# Fitting an antibody to the charged helices of MJ0123

How does an antibody grip a surface where acids, lysines and hydrophobic side chains sit close together? Covering a charge strips away its water, so the binder must offer a partner in return while still fitting the nonpolar patches. That is the problem posed by this largely helical site on MJ0123, an uncharacterized protein from Methanocaldococcus jannaschii.

Target: MKINENKKDIKDIVNEILISLNINESINIEIKPMKQKIASFSFKTKTLRLNKYVVENFDEELLHYIILHELIHFKIKSINHGIKFENELRNYFSKNECDEIELKIIQKLI

Starting antibody Fv: VH: QVQLQESGPGLVKPSETLSLTCTVSGFSLRVPVLHWVRQAPGKGLEWLGVISLVGNSHYNTPFTSRLTISVDTSKNQFSLKLSSVTAADTAVYYCARLTSAKKSHWGQGTLVTVSS VL: EIVLTQSPDFQSVTPKEKVTITCRASQSVGDNLHWYQQKPDQSPKLLIKHADFRMSGIPSRFSGSGSGTDFTLTINSLEAEDAATYYCQQRNVPSWTFGQGTKLEIK

Computed backbone of the complex, before any changes:
Amino acid sequence: MKINENKKDIKDIVNEILISLNINESINIEIKPMKQKIASFSFKTKTLRLNKYVVENFDEELLHYIILHELIHFKIKSINHGIKFENELRNYFSKNECDEIELKIIQKLI
Amino acid sequence: QVQLQESGPGLVKPSETLSLTCTVSGFSLRVPVLHWVRQAPGKGLEWLGVISLVGNSHYNTPFTSRLTISVDTSKNQFSLKLSSVTAADTAVYYCARLTSAKKSHWGQGTLVTVSS
Amino acid sequence: EIVLTQSPDFQSVTPKEKVTITCRASQSVGDNLHWYQQKPDQSPKLLIKHADFRMSGIPSRFSGSGSGTDFTLTINSLEAEDAATYYCQQRNVPSWTFGQGTKLEIK
């Protein structure tokens, strides 16, 4: 019931992030139960997967961060969190801001 | 609450540059994008372009040679410059956030008349 | 460029009647088709996003349907306040484009 409405909102968040990252490709979005992860991105299918609990229970700020984090991997064509990933993320958030947001995410998962 | 306000001169002479500013308040997200849309009197809506806070932009194809959209993040201000204007550029100009999860936000619009 | 063609351009309508406005895209836009209402001397207002998702605060008499290239905005039981110009917009491919508009007047 709520998943279809949340998916439309997720599409809007994704659209703004794709524009901001200068990504001109379309992506698939899946919202499903996930045991081990809050989100993932598949390069083969160009699919952003989001944890159903995360989508239903996290506010928009946290969802933006999570989606941006995954879509940076798509932009740089790498799963690594090396210098290239960090340089992209730093365009949006300072290290302290990332630490604060990630703490909020951990707290909501406990 | 996001609020958008266009400002700039209402009259521009032909061949000169039209210059507008959109001041944004109430940003709640780190990656907003801002659109510019215009509407000639009695005509429909025409999308001009979009820009992000990090400066990535896309322009409507007919405008790529004349249009510059920019951002000053320290002032939460977005700017539009349209060069070599003619009477065909007379329109109400809007800045807007079209892709908000909860609702779209539009400025009130500002009329720019291109006349000698 | 994706061209959006609305039909009709203009319609004079009696209150309480059903109104149907169509939007046809020159190529598929999936469900990335959105509807706006613009009253005279006002900024456009988003009614429906992603073909069929009615925005908060929009009366239930407004509904949207369609996917791909053919889309419909329906007003079930028109009210006097619904007199306005209606635009479709696609956001599938930059440049984002609007339809030419459909003006509704009350008889």

Every structure and binding effect here is computed, not measured. H: and L: mark the antibody's heavy and light chains, and target residues have no prefix. Numbering runs sequentially along each chain. Each step is compared with the working design, the best variant so far.

## Step 1

Would H:V33->N + H:R97->A + L:K49->L bind less well than the start? No, it is predicted to bind about as well, and the start stays.

Salt bridges from H:R97 to E16 and from L:K49 to D9 and D12 disappear. H:N33 keeps valine's packing and adds hydrogen bonds to E16, which may compensate, though the whole antibody also shifts.

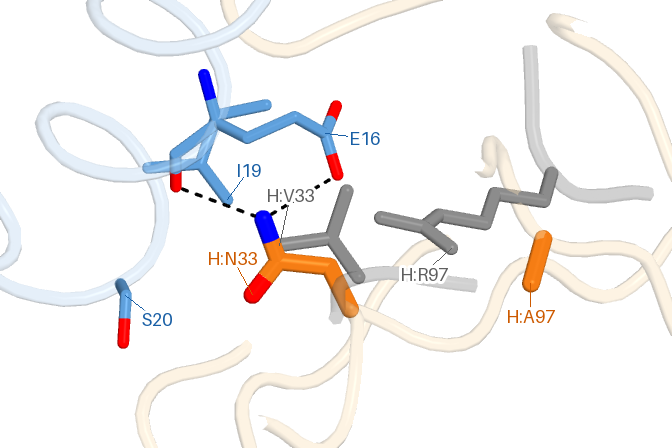
H:V33->N + H:R97->A near E16, I19 and S20, with old side chains gray, new ones orange and target residues blue. Each close-up shows one of several predicted models, with close polar atoms joined by dashes; the text goes by what most predictions agree on, which may be fewer bonds.

## Step 2

What should we expect from H:V33->H + H:N56->H? Predicted binding is far worse.

H:V33 lies against E16 and I19, and H:N56 hydrogen-bonds to the S20 backbone. Rings may be too bulky here, but the variant cannot be placed reliably, so the cause is uncertain.

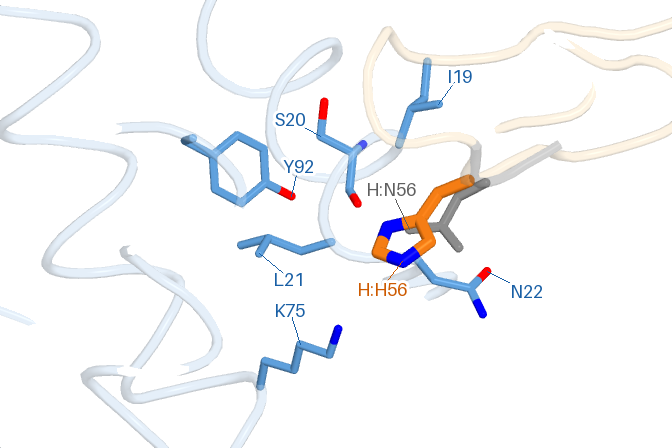
H:N56->H near S20, L21 and N22.

## Step 3

Is H:R30->K + H:T99->N + L:P94->M a better binder? Yes, by prediction, and it becomes the working design.

H:K30 preserves arginine's contact with F93 and salt bridge to E97. H:N99 stays against E16 but loses threonine's hydrogen bond. In CDR-L3, methionine reaches I19 where proline has no lasting contact. Extra hydrophobic burial plausibly helps, though no mutation is tested alone.

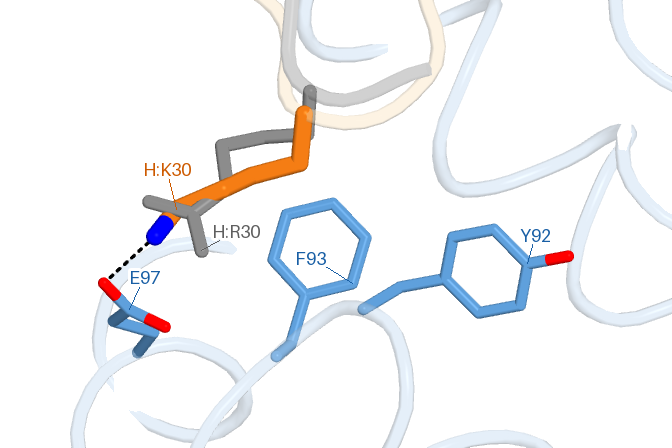
H:R30->K near Y92, F93 and E97.

## Step 4

Would H:K30->H + H:V54->E + H:N56->Q bind less well than the working design? Yes, in the model it would.

Histidine gives up the E97 salt bridge for a hydrogen bond to E61, and glutamine loses the S20 backbone bond. In CDR-H2, H:E54 pairs with K75 but approaches E88, whose repulsion may offset that gain.

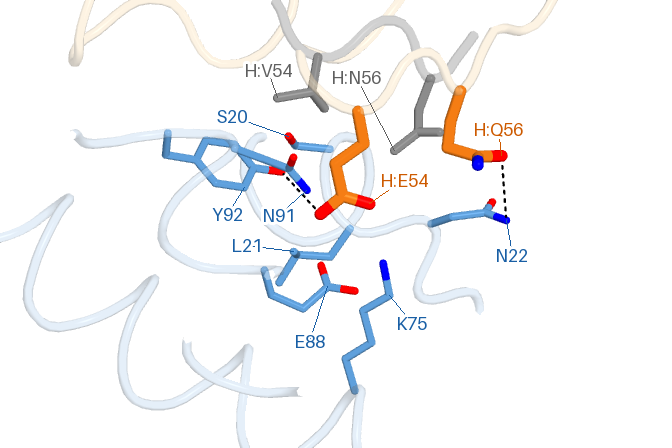
H:V54->E + H:N56->Q near N22, K75, E88 and Y92.

## Step 5

How should H:H58->T + H:A101->H + L:F53->H fare? Binding is expected to weaken.

H:T58 loses only glancing contacts, H:H101 adds E60 to alanine's D9 and I13, and L:H53 still rests against E5 and K8. These contacts do not explain the decline.

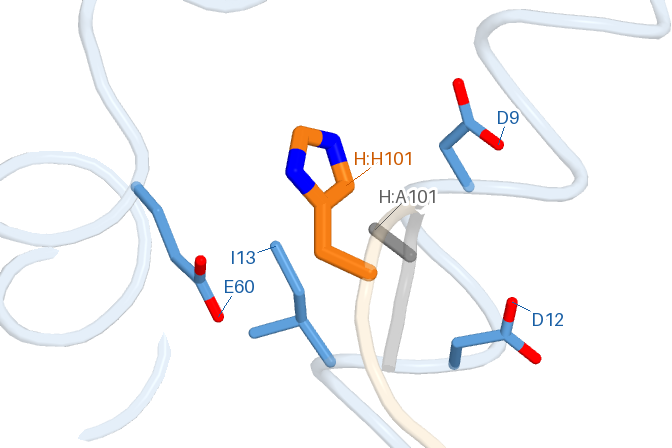
H:A101->H near D9, I13 and E60.

## Step 6

Does H:N56->M + H:A101->H + L:F53->W make a better binder? No, the prediction is a poorer one.

Histidine gains a hydrogen bond to D9 and tryptophan reaches N4, but methionine cannot replace asparagine's bond to the S20 backbone. That loss, shared with step 4, may outweigh the additions.

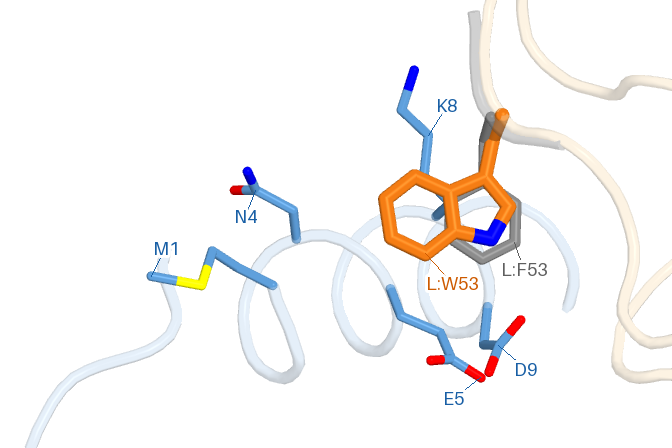
L:F53->W near N4, E5 and K8.

## Step 7

Would H:S28->T + H:S100->A weaken binding? No, computed binding is about the same, and the working design stands.

Threonine only brushes E61, while alanine, like serine, grazes D12 and E16. Small changes at the margin appear to matter little.

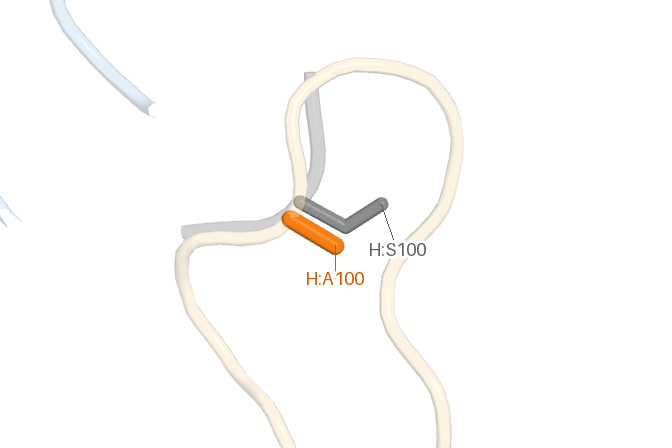
H:S100->A, with no target residue close enough to draw.

## Step 8

What is the forecast for H:H58->Q + H:N99->E + L:H50->T? Binding is predicted to suffer.

H:Q58 remains peripheral, but H:E99 sets a negative charge beside E16. L:T50 gains a hydrogen bond to K8 while losing histidine's contact with K11 and bond to D12. Repulsion and those losses could both contribute.

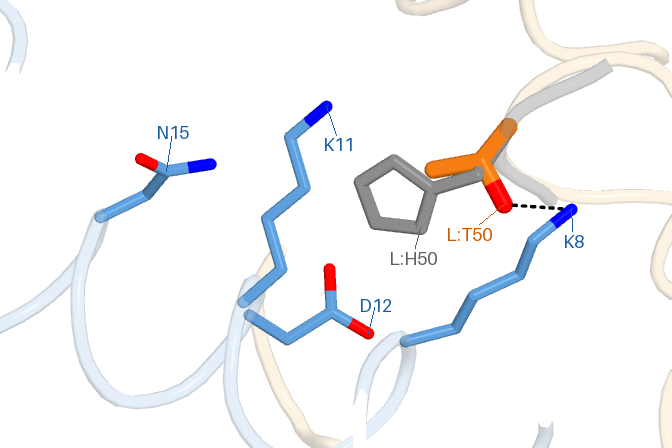
L:H50->T near K8, K11 and D12.

## Step 9

Is H:L29->Y + H:K30->A + L:H50->D an improvement? No, its modelled binding is poorer.

Tyrosine loses leucine's fit against E60, E61 and H64, and alanine cannot pair with E97. L:D50 forms a salt bridge with K11 but sits near D12. On this helix, attracting one residue can mean repelling its neighbour.

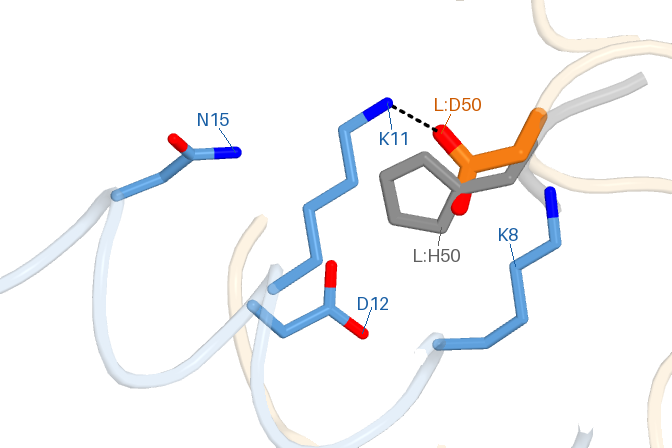
L:H50->D near K8, K11 and D12.

## Step 10

Would H:V31->W + L:D52->R + L:F53->Y bind less well? Yes, weaker binding is predicted.

Tryptophan leaves valine's place against I17 and Y92 for E60, perhaps for lack of room. The charge reversal in CDR-L2 removes a salt bridge to K8, and tyrosine also loses K8. Nearby bridges to K11 and D12 go too.

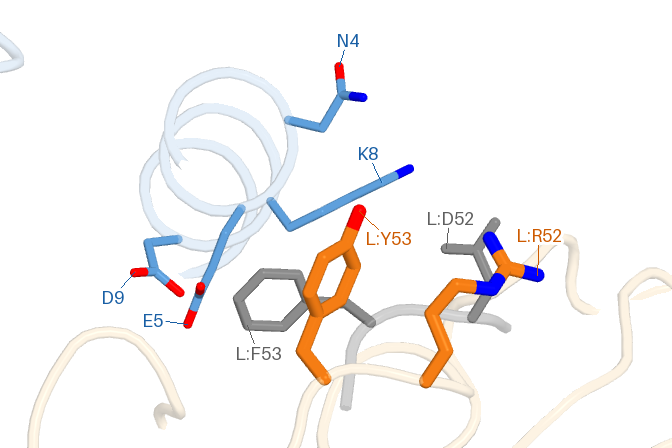
L:D52->R + L:F53->Y near E5, K8 and D9.

## Step 11

Where should H:N99->Y + L:R91->H + L:W96->Y rank? Its expected binding is comparable, so nothing is carried forward.

H:Y99 leans on D12 instead of E16, L:H91 stays marginal, and L:Y96 only skims I19, which tryptophan rests against. These contacts seem negotiable.

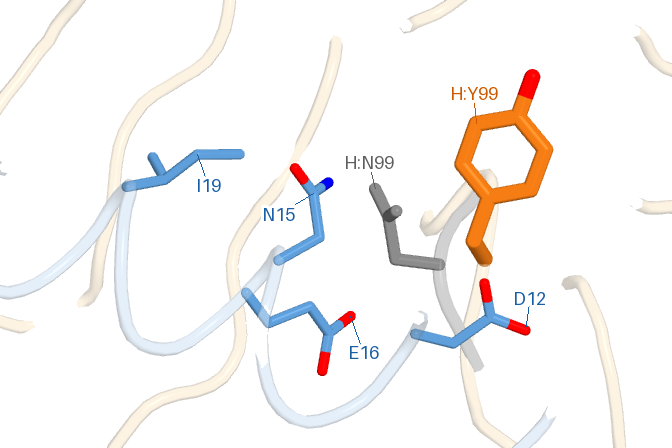
H:N99->Y near D12, N15 and E16.

## Step 12

Does H:K30->H + H:V31->H + H:V50->Y beat the working design? No, it is computed to bind worse.

H:H30 lacks the E97 salt bridge, and H:H31 bonds to the Y92 backbone but leaves I17. H:Y50 keeps contact with I19 while L:M94 and L:W96 lose it, suggesting that the larger ring crowds them out.

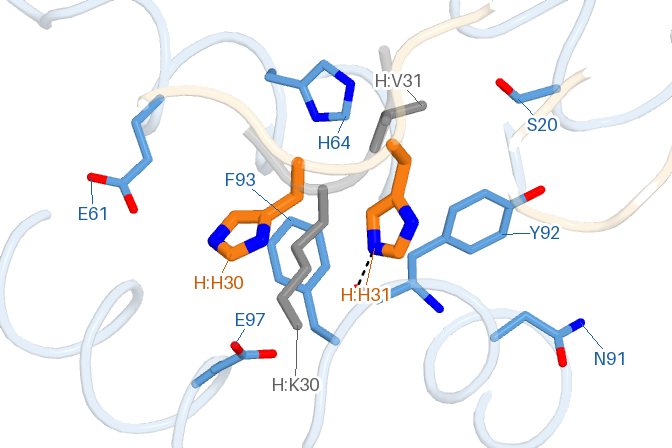
H:K30->H + H:V31->H near Y92, F93 and E97.

## Step 13

Would H:V31->T + H:S100->A bind less well? No, it is predicted to bind better, and both mutations join the working design.

Threonine is about valine's size, so it keeps I17 and Y92 while its hydroxyl bonds to H64. The H:V33 backbone also gains a bond to E16. H:A100 remains marginal, as in step 7. The new bonds are a plausible explanation, although neither mutation is isolated.

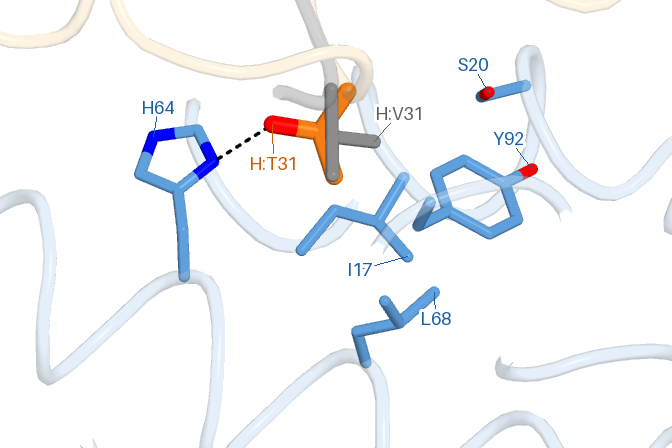
H:V31->T near I17, H64 and Y92.

## Step 14

What do we expect of H:K30->T + H:N99->T? Modelled binding declines.

H:T30 touches F93 instead of Y92, and H:T99 bonds to E16 instead of N15. The cost may lie elsewhere in CDR-H1, where H:L29 loses E61 and H:V33 loses both S20 and its backbone bond to E16.

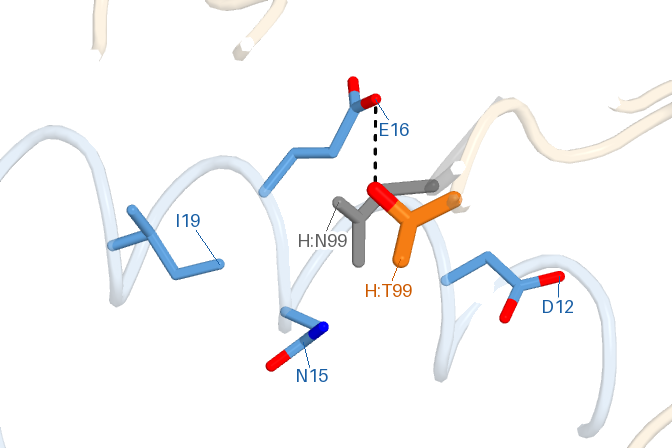
H:N99->T near N15 and E16.

## Step 15

Is H:S28->T + H:N99->Q + L:F53->V the better binder? No, the predictions are on par, and the working design stays.

H:T28 makes no lasting contact. Glutamine keeps E16 without the N15 hydrogen bond, and valine keeps K8 without E5, so neither lost contact looks essential.

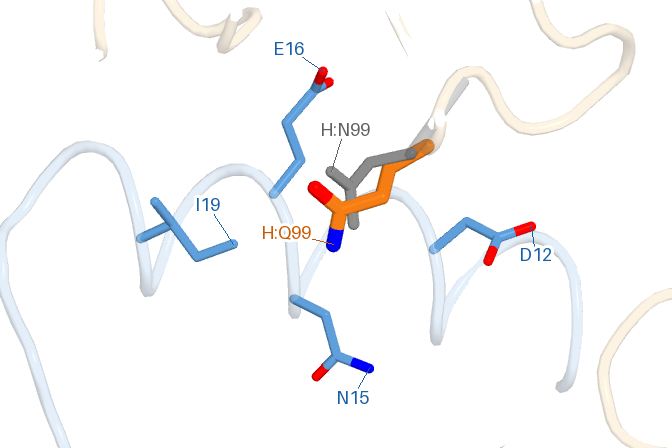
H:N99->Q near N15 and E16.

## Step 16

Would H:P32->L + H:L34->I + L:W96->S reduce binding? No, predicted binding is slightly better, making this the working design.

Neither heavy-chain position engages the target much, before or after. Serine gives up tryptophan's contact with I19, while L:V93 gains N24, H:K102 gains I3 and L:F53 trades E5 for N6. The small benefit may come indirectly, from loops settling differently.

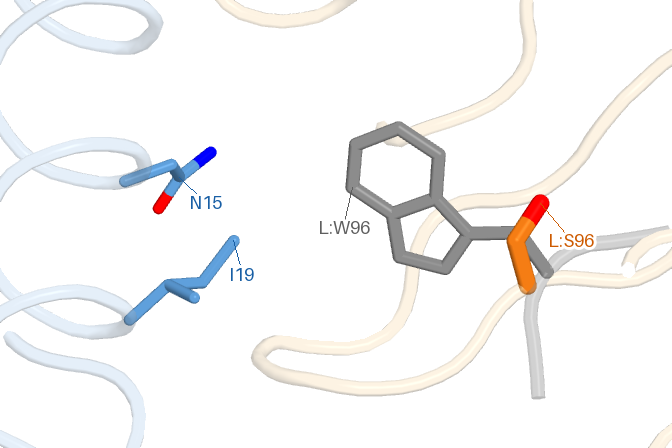
L:W96->S near N15 and I19.

## Step 17

How should H:N99->Q + L:F53->A + L:M94->G compare? Expected binding is similar, and the working design is unchanged.

Alanine and glycine shed most of the packing on N6, K8, I19 and N22 through N24. Glutamine adds N15, and new hydrogen bonds join H:S28 to E61 and H:H58 to N22, perhaps balancing the losses.

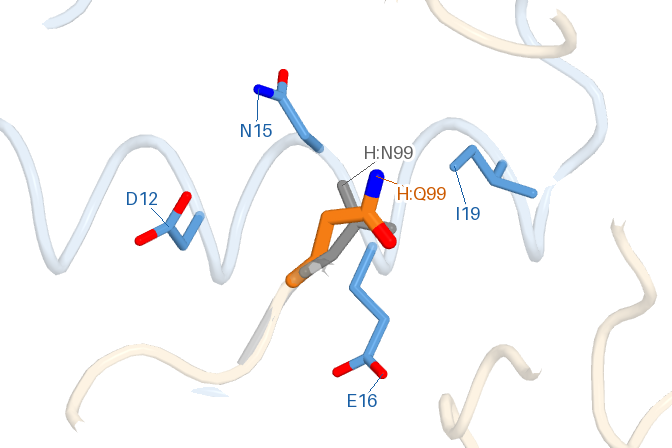
H:N99->Q near D12, N15, E16 and I19.

## Step 18

Does H:T31->Y + H:A100->R + L:V93->S bind better? No, it is predicted to bind far worse.

Tyrosine bonds to H64 but abandons threonine's contacts with I17 and L68, and neighbouring H:L29 loses E60 and H64. Serine largely releases the loop from N24 to S26. Arginine's new salt bridge to E60 apparently cannot repay so much lost packing.

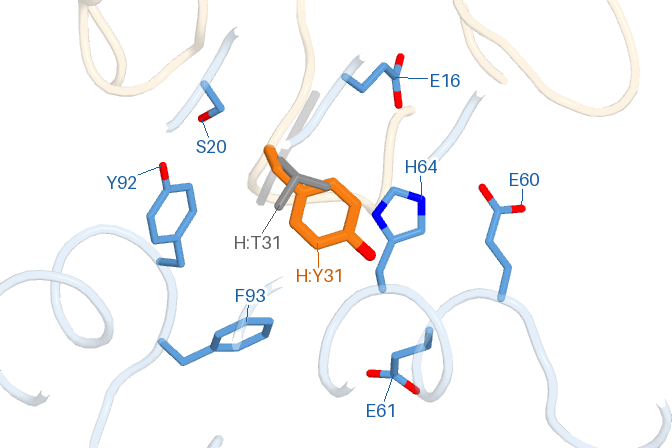
H:T31->Y near E60, H64 and Y92.

## What does this target want?

The best design overall comes from step 16 and is predicted to bind far better than the start. It carries H:R30->K + H:V31->T + H:P32->L + H:L34->I + H:T99->N + H:S100->A + L:P94->M + L:W96->S.

Final sequence: VH: QVQLQESGPGLVKPSETLSLTCTVSGFSLKTLVIHWVRQAPGKGLEWLGVISLVGNSHYNTPFTSRLTISVDTSKNQFSLKLSSVTAADTAVYYCARLNAAKKSHWGQGTLVTVSS VL: EIVLTQSPDFQSVTPKEKVTITCRASQSVGDNLHWYQQKPDQSPKLLIKHADFRMSGIPSRFSGSGSGTDFTLTINSLEAEDAATYYCQQRNVMSSTFGQGTKLEIK

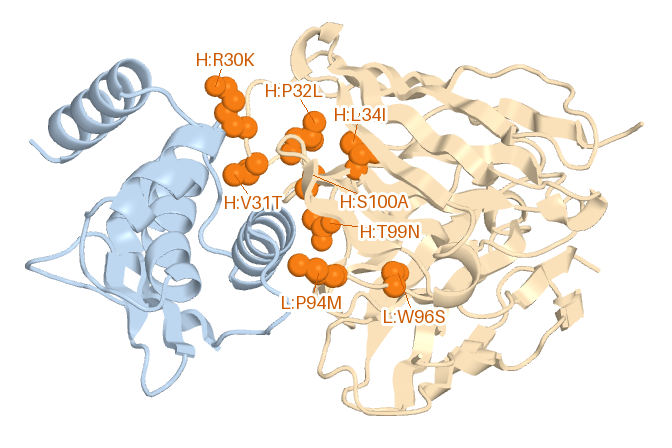
The final complex, with the target pale blue, the binder pale orange and side chains that differ from the start as orange spheres.

Because the mutations come in groups, preferences at single positions are inferences. The predictions favor a closely fitted CDR-H1: H:L29 against E60, E61 and H64, a long positive side chain at H:30 reaching E97, small branched H:T31 against I17, L68 and Y92, and H:V33 over E16 and I19. In CDR-H2, they favor compact valines at H:50 and H:54, with H:N56 bonding to the S20 backbone.

Along the charged helix, they favor L:H50 bonding to K8 and D12, and acidic L:D52 facing K8. L:D31, L:K49 and H:R97 supply further salt bridges, though the last two can be traded for other contacts. L:M94 and L:V93 add hydrophobic packing around I19 and the following loop, while L:53, L:94, L:96 and H:99 tolerate some variety.

The predictions disfavor rings at H:31, losing the backbone bond at H:56, and acids placed beside D12, E16 or E88. Here, a new salt bridge is not expected to make up for disrupted packing.